The target is acyl-homoserine-lactone synthase from Paracoccaceae.

Target sequence: MIRYVYAHELDKHPRLVDEMFKDRARQFRDRMKWDVHVDENGWERDQYDPLGPLYIIYEREDGSHGGSGRLMPTTGRTMIGEHFSHLTDGVVISSPTIWEITRFCVSPSVRSAREAMHITTSLLLAGIDAGLRFGVEFYVAVFDEPMLRVYRSLDFAPDVMGAAGEGRKRICAGIWPCTEEVRDKMARRVAEHEQIAAAARELEFAIAA

Starting minibinder sequence: MYKIRIHETESGKHILFILLTLDGSDDFDPENIRVLAINVEGNDPGVYTVRREGDYVVVTDKNGKEYRVPIR

Predicted structure:
């Protein structure tokens, strides 16, 4: 299930929020080796979390955090503008119809690759749905080469505005249109991956029983 | 439909242009497009006029400076 949670409403979802910030620490500090701050509770948060972002959160059937993303209007401070403007030739993107998505992660506790893809497509659709509701015309994001391959496999590749580095560490700045057509294509991907994940879960249950 | 171009000005500044068709088609005639322009300083006037020259849309700012954006 997808939940849209504004920053000022995080206290209404204590388990999901705790697990989301811990999963961010596991993804970005432990796996990605980013220079990020993790507090005494094991929470990864940065300078953008206090700025009033909108969180999209996938809640699994057991109430656990399956994955999440963070949406911010580009009219305020953005990660791409403050840390990655070299990927856009020094242009700081600021527009009322352009939002940035950051901190996109699937929980490391999701062990099934098929379930991970269902969560990924569900979060992408949720981002498109939010954008359409708020009049967003484009999303921007910074991502790595493995994530670019995921987007391509979903027929959801962005226009790459710029890139730096090589191999798996190659970092890209991309832009996506936010349209009803894009939404409908992603909705089909969500349905496909839901069926794949459900079938895999039934087989796993049968084997483990 | 859209086209996107980062253009370097003579002063060494950069402008991100996004040309969007009003009806979502691939028809980039001037009456069917609008311009979204973003620059490094964030203080571009934001008012642009357009004309088509073959495979380019020519974007003109309030000072009469022209920027050529390919649509192919």

All structures and binding effects here are computed predictions, not measurements.

The first variant combines F17I and L20F in the binder's second strand with I38A in its third, and is predicted to compromise affinity. Originally, L20 rests on target F138 and I38 on target V91 and I93, while F17 makes no steady contact. The variant cannot be placed reliably on the target. Alanine may leave too little hydrophobic surface at position 38, but no change is tested alone. The starting design remains the reference, the best design so far.

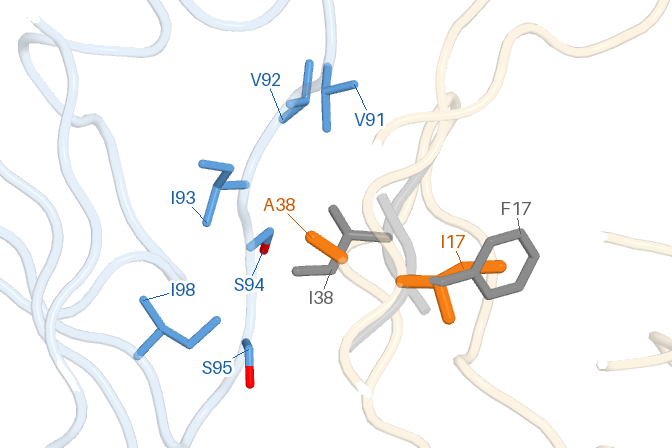
I38A and F17I near target V91, I93 and I98, with old side chains gray, new ones orange and target residues blue. These views use one predicted model apiece and draw its polar contacts as dashes; only those that persist from model to model count as bonds in the text.

The model suggests that I38L, with V40T in the following loop, leaves affinity higher than before. L38 keeps target I93 but gives up V91, and T40 lies against target G90 as valine did. Binder L16 loses target I93, while binder N39 gains a backbone-to-backbone hydrogen bond with target V92. That main-chain pairing plausibly outweighs the lost packing. Both changes enter the reference.

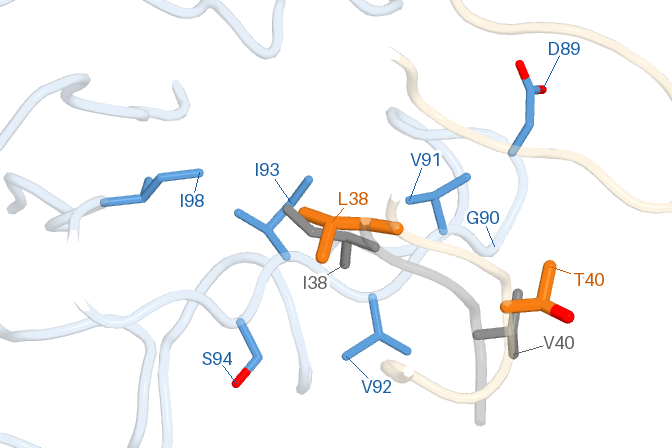
I38L and V40T beside target G90, V91, V92 and I93.

With I4V in the first strand, L20D and T40R in place, the binder is predicted to underperform the reference. The shorter V4 only grazes target I175, and D20 nearly loses target F138, whose aromatic ring is a poor partner for a carboxylate. R40 still meets target G90. Binder Y2 gains a hydrogen bond to the target's I175 backbone and L16 reaches target M161, apparently without making up the loss. The changes are dropped.

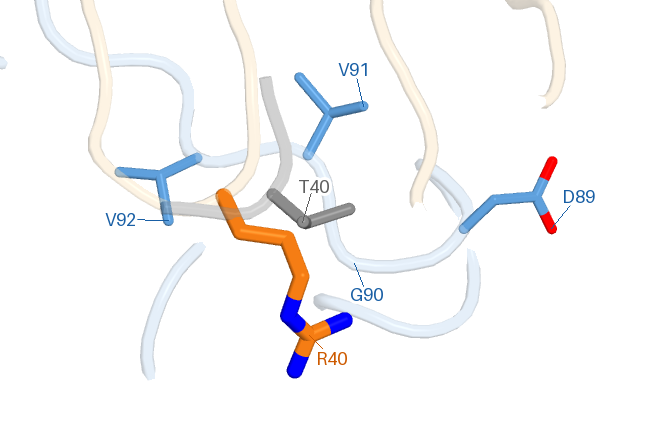
T40R beside target D89, G90, V91 and V92.

Relative to the reference, the strand changes I4M, I18Y and R34M make a far poorer predicted binder. In the reference, I4 contacts target I175, I18 contacts target F138, and R34 forms a salt bridge with target E137. Methionine cannot keep that charge pair, and tyrosine may crowd the interface, but without a dependable model of the complex these remain inferences. The reference stands.

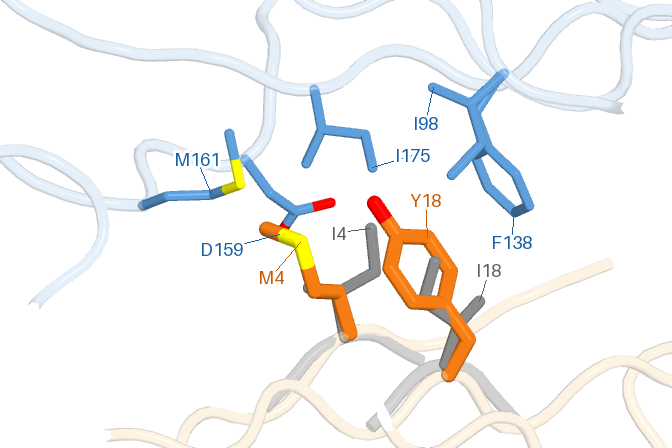
I4M and I18Y, laid onto the earlier design's pose, near target F138, M161 and I175.

Here's the takeaway for H14Y in the second strand and N39V in the loop: predicted binding deteriorates sharply. Beforehand, H14 leans on target D89 and N39 pairs its backbone with target V92. The variant's position is too uncertain to assign new contacts. A branched valine might disfavor the loop's shape, or the larger tyrosine might fit badly. Neither is kept.

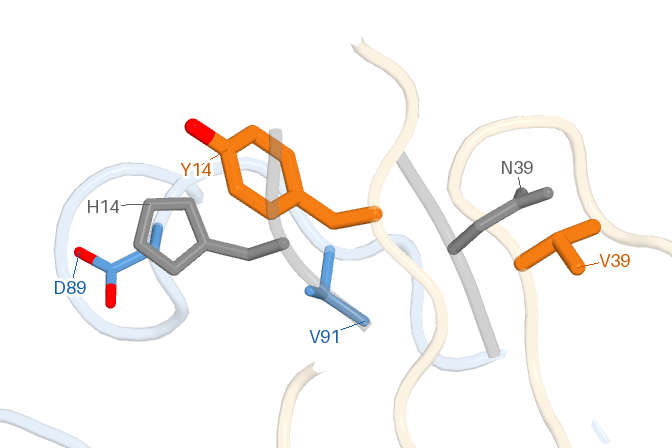
H14Y and N39V with target D89 and V91.

The loop changes T40D and E41R greatly boost predicted affinity. Their own contacts do not explain this: D40 only brushes target G90 and V92, where threonine sat against G90, and position 41 skims target V92 before and after. Farther along, however, binder N43 gains a backbone-to-backbone hydrogen bond with target S94. The new residues may favor a loop shape that extends the main-chain pairing. Both are carried forward.

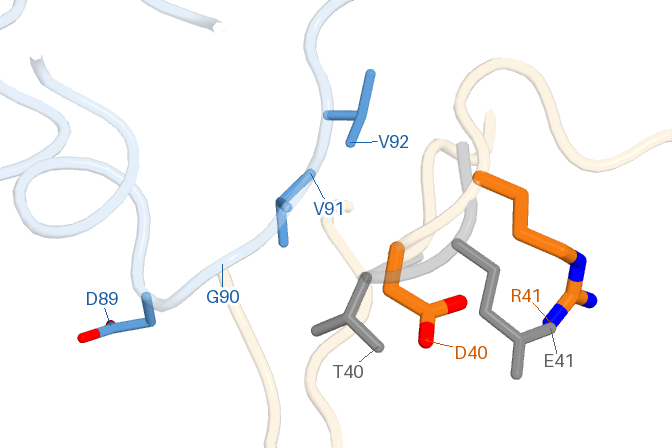
T40D and E41R near target G90, V91 and V92.

The model suggests that I4H and N39L leave affinity far lower than before. In the reference, I4 lies across target D159, M161 and I175, and the N39 backbone bonds to target V92. No trustworthy bound arrangement emerges for the variant. A rigid, polar ring may suit that partly hydrophobic patch poorly, or the loop may need asparagine. Both changes are discarded.

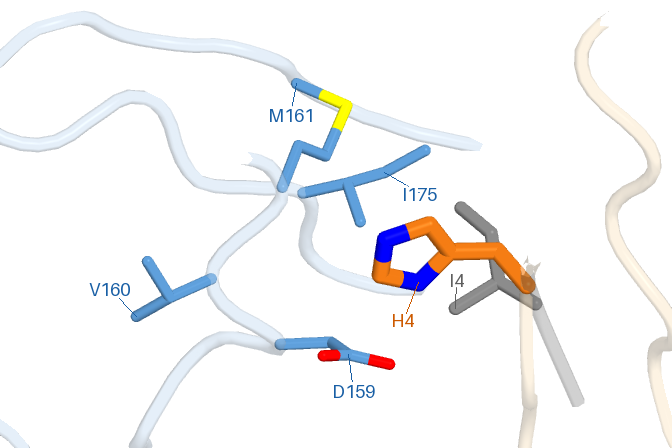
I4H beside target D159, M161 and I175.

With Y2F in the first strand and L20R in the second, the binder is expected to underperform the reference. F2 retains target F138 and P177 but, lacking the hydroxyl, loses tyrosine's hydrogen bond to target D159, along with the packing there. R20 trades leucine's contact with target F138 for a salt bridge to target E137. The new charge pair seems not to cover these losses, and the reference is unchanged.

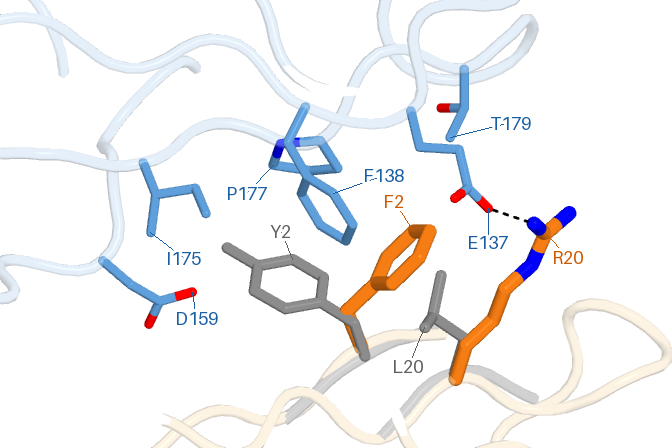
Y2F and L20R among target E137, F138, D159 and P177.

Relative to the reference, H14S and the loop change G42M make a much poorer binder in the model. S14 still touches and hydrogen-bonds to target D89, whose backbone histidine bound, while M42 loses glycine's faint contact with target V92 and S94. Binder N43 loses its bond to target S94, Y2 stops packing against target D159, and binder E8 comes close to the like-charged target D89. Replacing flexible glycine may distort the loop, with repulsion adding to the cost. Neither change is retained.

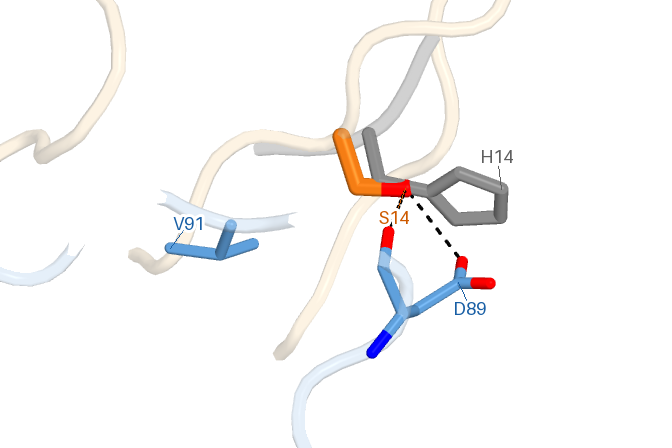
H14S beside target D89 and V91.

Here's the takeaway for Y2F, I4Q and L20R: predicted binding improves. Q4 gives up target I175 but keeps D159 and M161, and its amide hydrogen-bonds to D159. F2 now covers target F138, D159, I175 and P177. R20 bridges to target E137 while also resting on F138, and binder R34 adds packing against that glutamate.

This variant differs from the earlier Y2F and L20R pair only by I4Q, so glutamine makes the difference in this setting. It plausibly takes over the hydrogen bond that tyrosine supplied, while phenylalanine takes over target I175. All three changes join the reference.

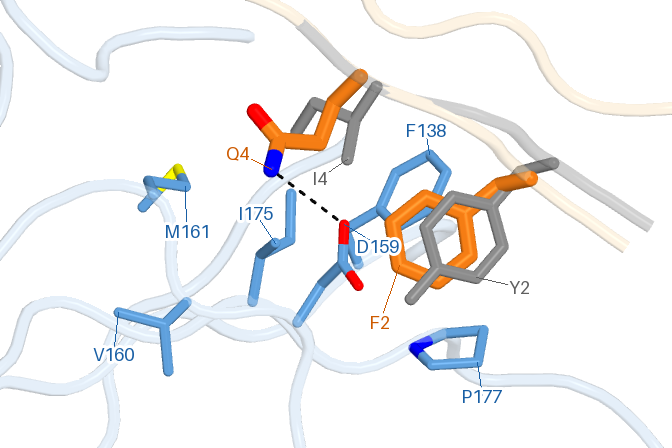
Y2F and I4Q against target F138, D159, M161, I175 and P177.

The strand changes L16R and R34E severely compromise predicted affinity. In the reference, L16 touches target V91 and R34 pairs with target E137. The variant has no reliable placement, but chemistry suggests two problems: arginine brings charge to a hydrophobic contact, and glutamate could turn attraction into repulsion. Both are left behind.

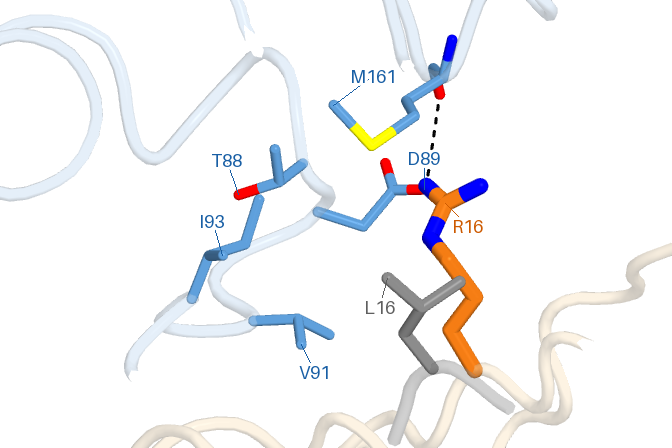
L16R near target T88, D89, V91 and I93.

The model suggests that L38F and N43S leave affinity about where it was. The larger F38 keeps target I93 and also reaches S94, S95 and I98. In the loop, S43 loses the backbone bond to target S94 and only brushes that residue and V92. Broader packing may offset weaker pairing, although the two effects are not separated. The reference keeps L38 and N43.

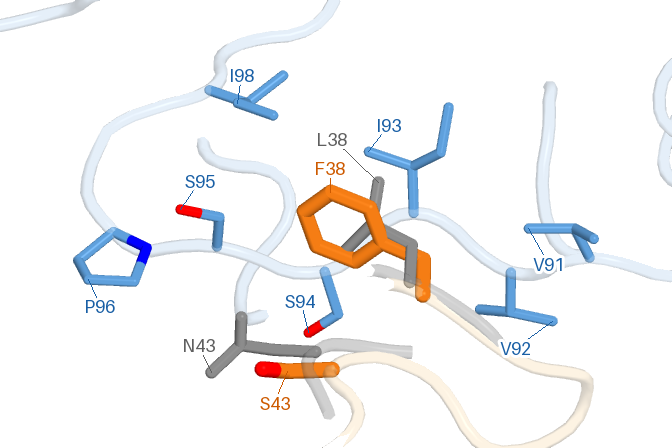
L38F and N43S along target V92, I93, S94, S95 and I98.

With Q4H and N39H in place, the binder is predicted to fall far short of the reference. H4 still contacts target D159 and M161 but loses glutamine's hydrogen bond, whereas H39 preserves the backbone bond to target V92. The missing bond to target D159 is a likely contributor. Yet this variant and both earlier ones replacing N39 fare very badly, so that side chain may matter too. The reference stands.

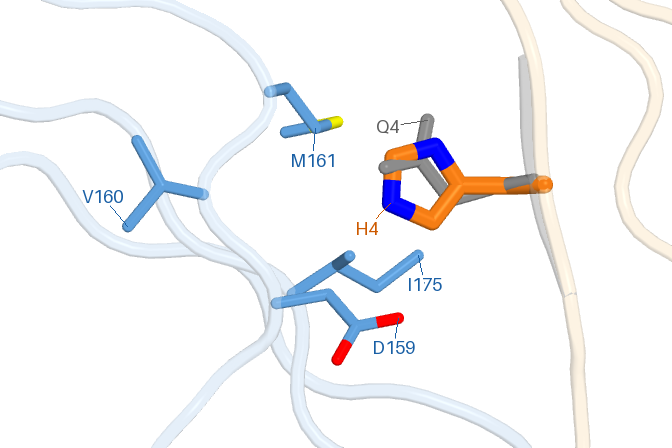
Q4H beside target D159, M161 and I175.

Relative to the reference, F2N and the third-strand change L36G make a far weaker predicted binder. F2 had spanned target F138, D159, I175 and P177, with L36 also against target F138. The new contacts cannot be modelled with confidence. Both changes strip away hydrophobic surface, and glycine may also loosen the strand. Neither is adopted.

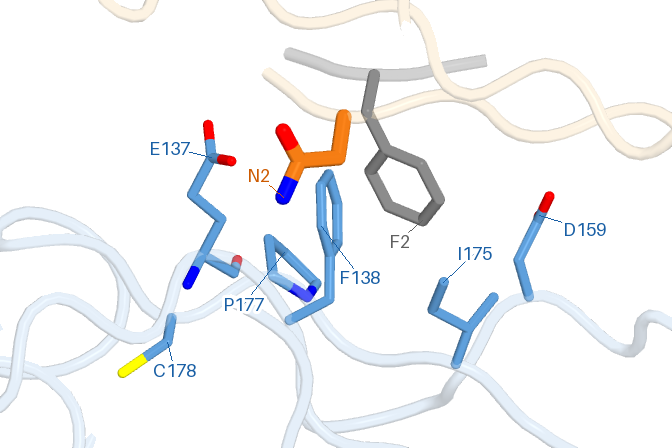
F2N, laid onto the earlier design's pose, near target F138, D159, I175 and P177.

The strand changes I18L, R20K and L36V compromise predicted affinity. L18 keeps target F138 and adds I175. K20 preserves the salt bridge to target E137 and the contact with F138, but neither it nor binder R34 now packs against E137. The shorter V36 leaves target F138 and only skims E137. Even conservative changes can apparently thin the packing enough to matter, and these are not kept.

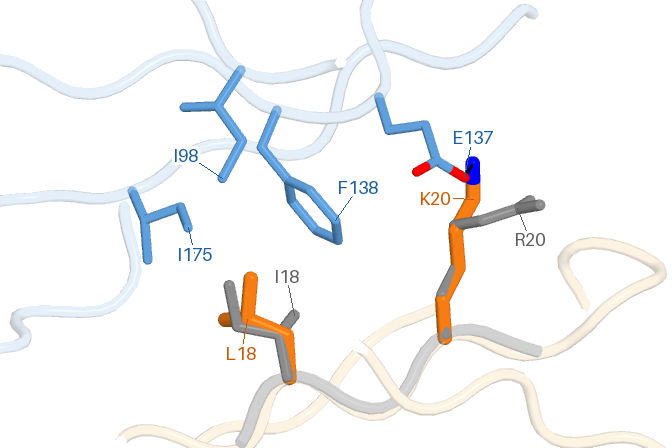
I18L and R20K near target E137, F138 and I175.

The best design overall carries Y2F, I4Q, L20R, I38L, V40D and E41R, and is predicted to bind far better than the start, with a confidently modelled interface.

Final sequence: MFKQRIHETESGKHILFILRTLDGSDDFDPENIRVLALNDRGNDPGVYTVRREGDYVVVTDKNGKEYRVPIR

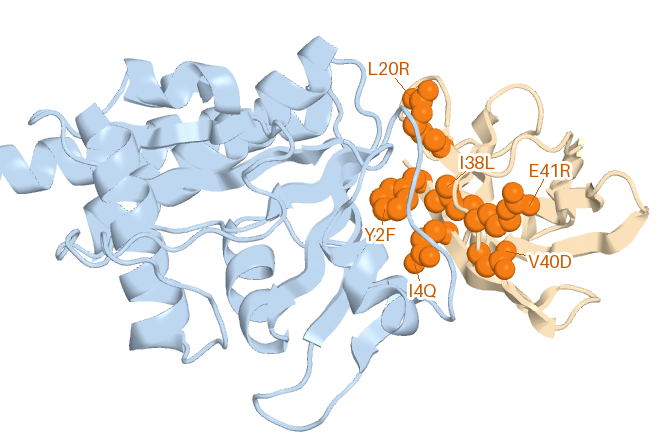
The whole final complex, with the target pale blue, the binder pale orange and side chains that differ from the start as orange spheres.

The predictions favor a binder that surrounds target F138 with hydrophobic side chains, here F2, I18 and L36, and meets neighboring E137 with arginines at binder positions 20 and 34. They also favor a hydrogen-bond donor for target D159, which Q4 supplies when position 2 is phenylalanine.

Along the target loop from T88 to S94, the favored design uses hydrophobic I6, L16 and L38 against target T88, V91 and I93, respectively, and H14 against the backbone of target D89. Binder N39 and N43 pair their backbones with target V92 and S94, the latter bond appearing when D40 and R41 arrive together.

The predictions disfavor variants that shrink hydrophobic contacts or put charge in them, place an acid opposite target E137, leave target D159 without a partner, or replace binder N39 or G42. Because these changes come in combinations, each individual warning is an inference.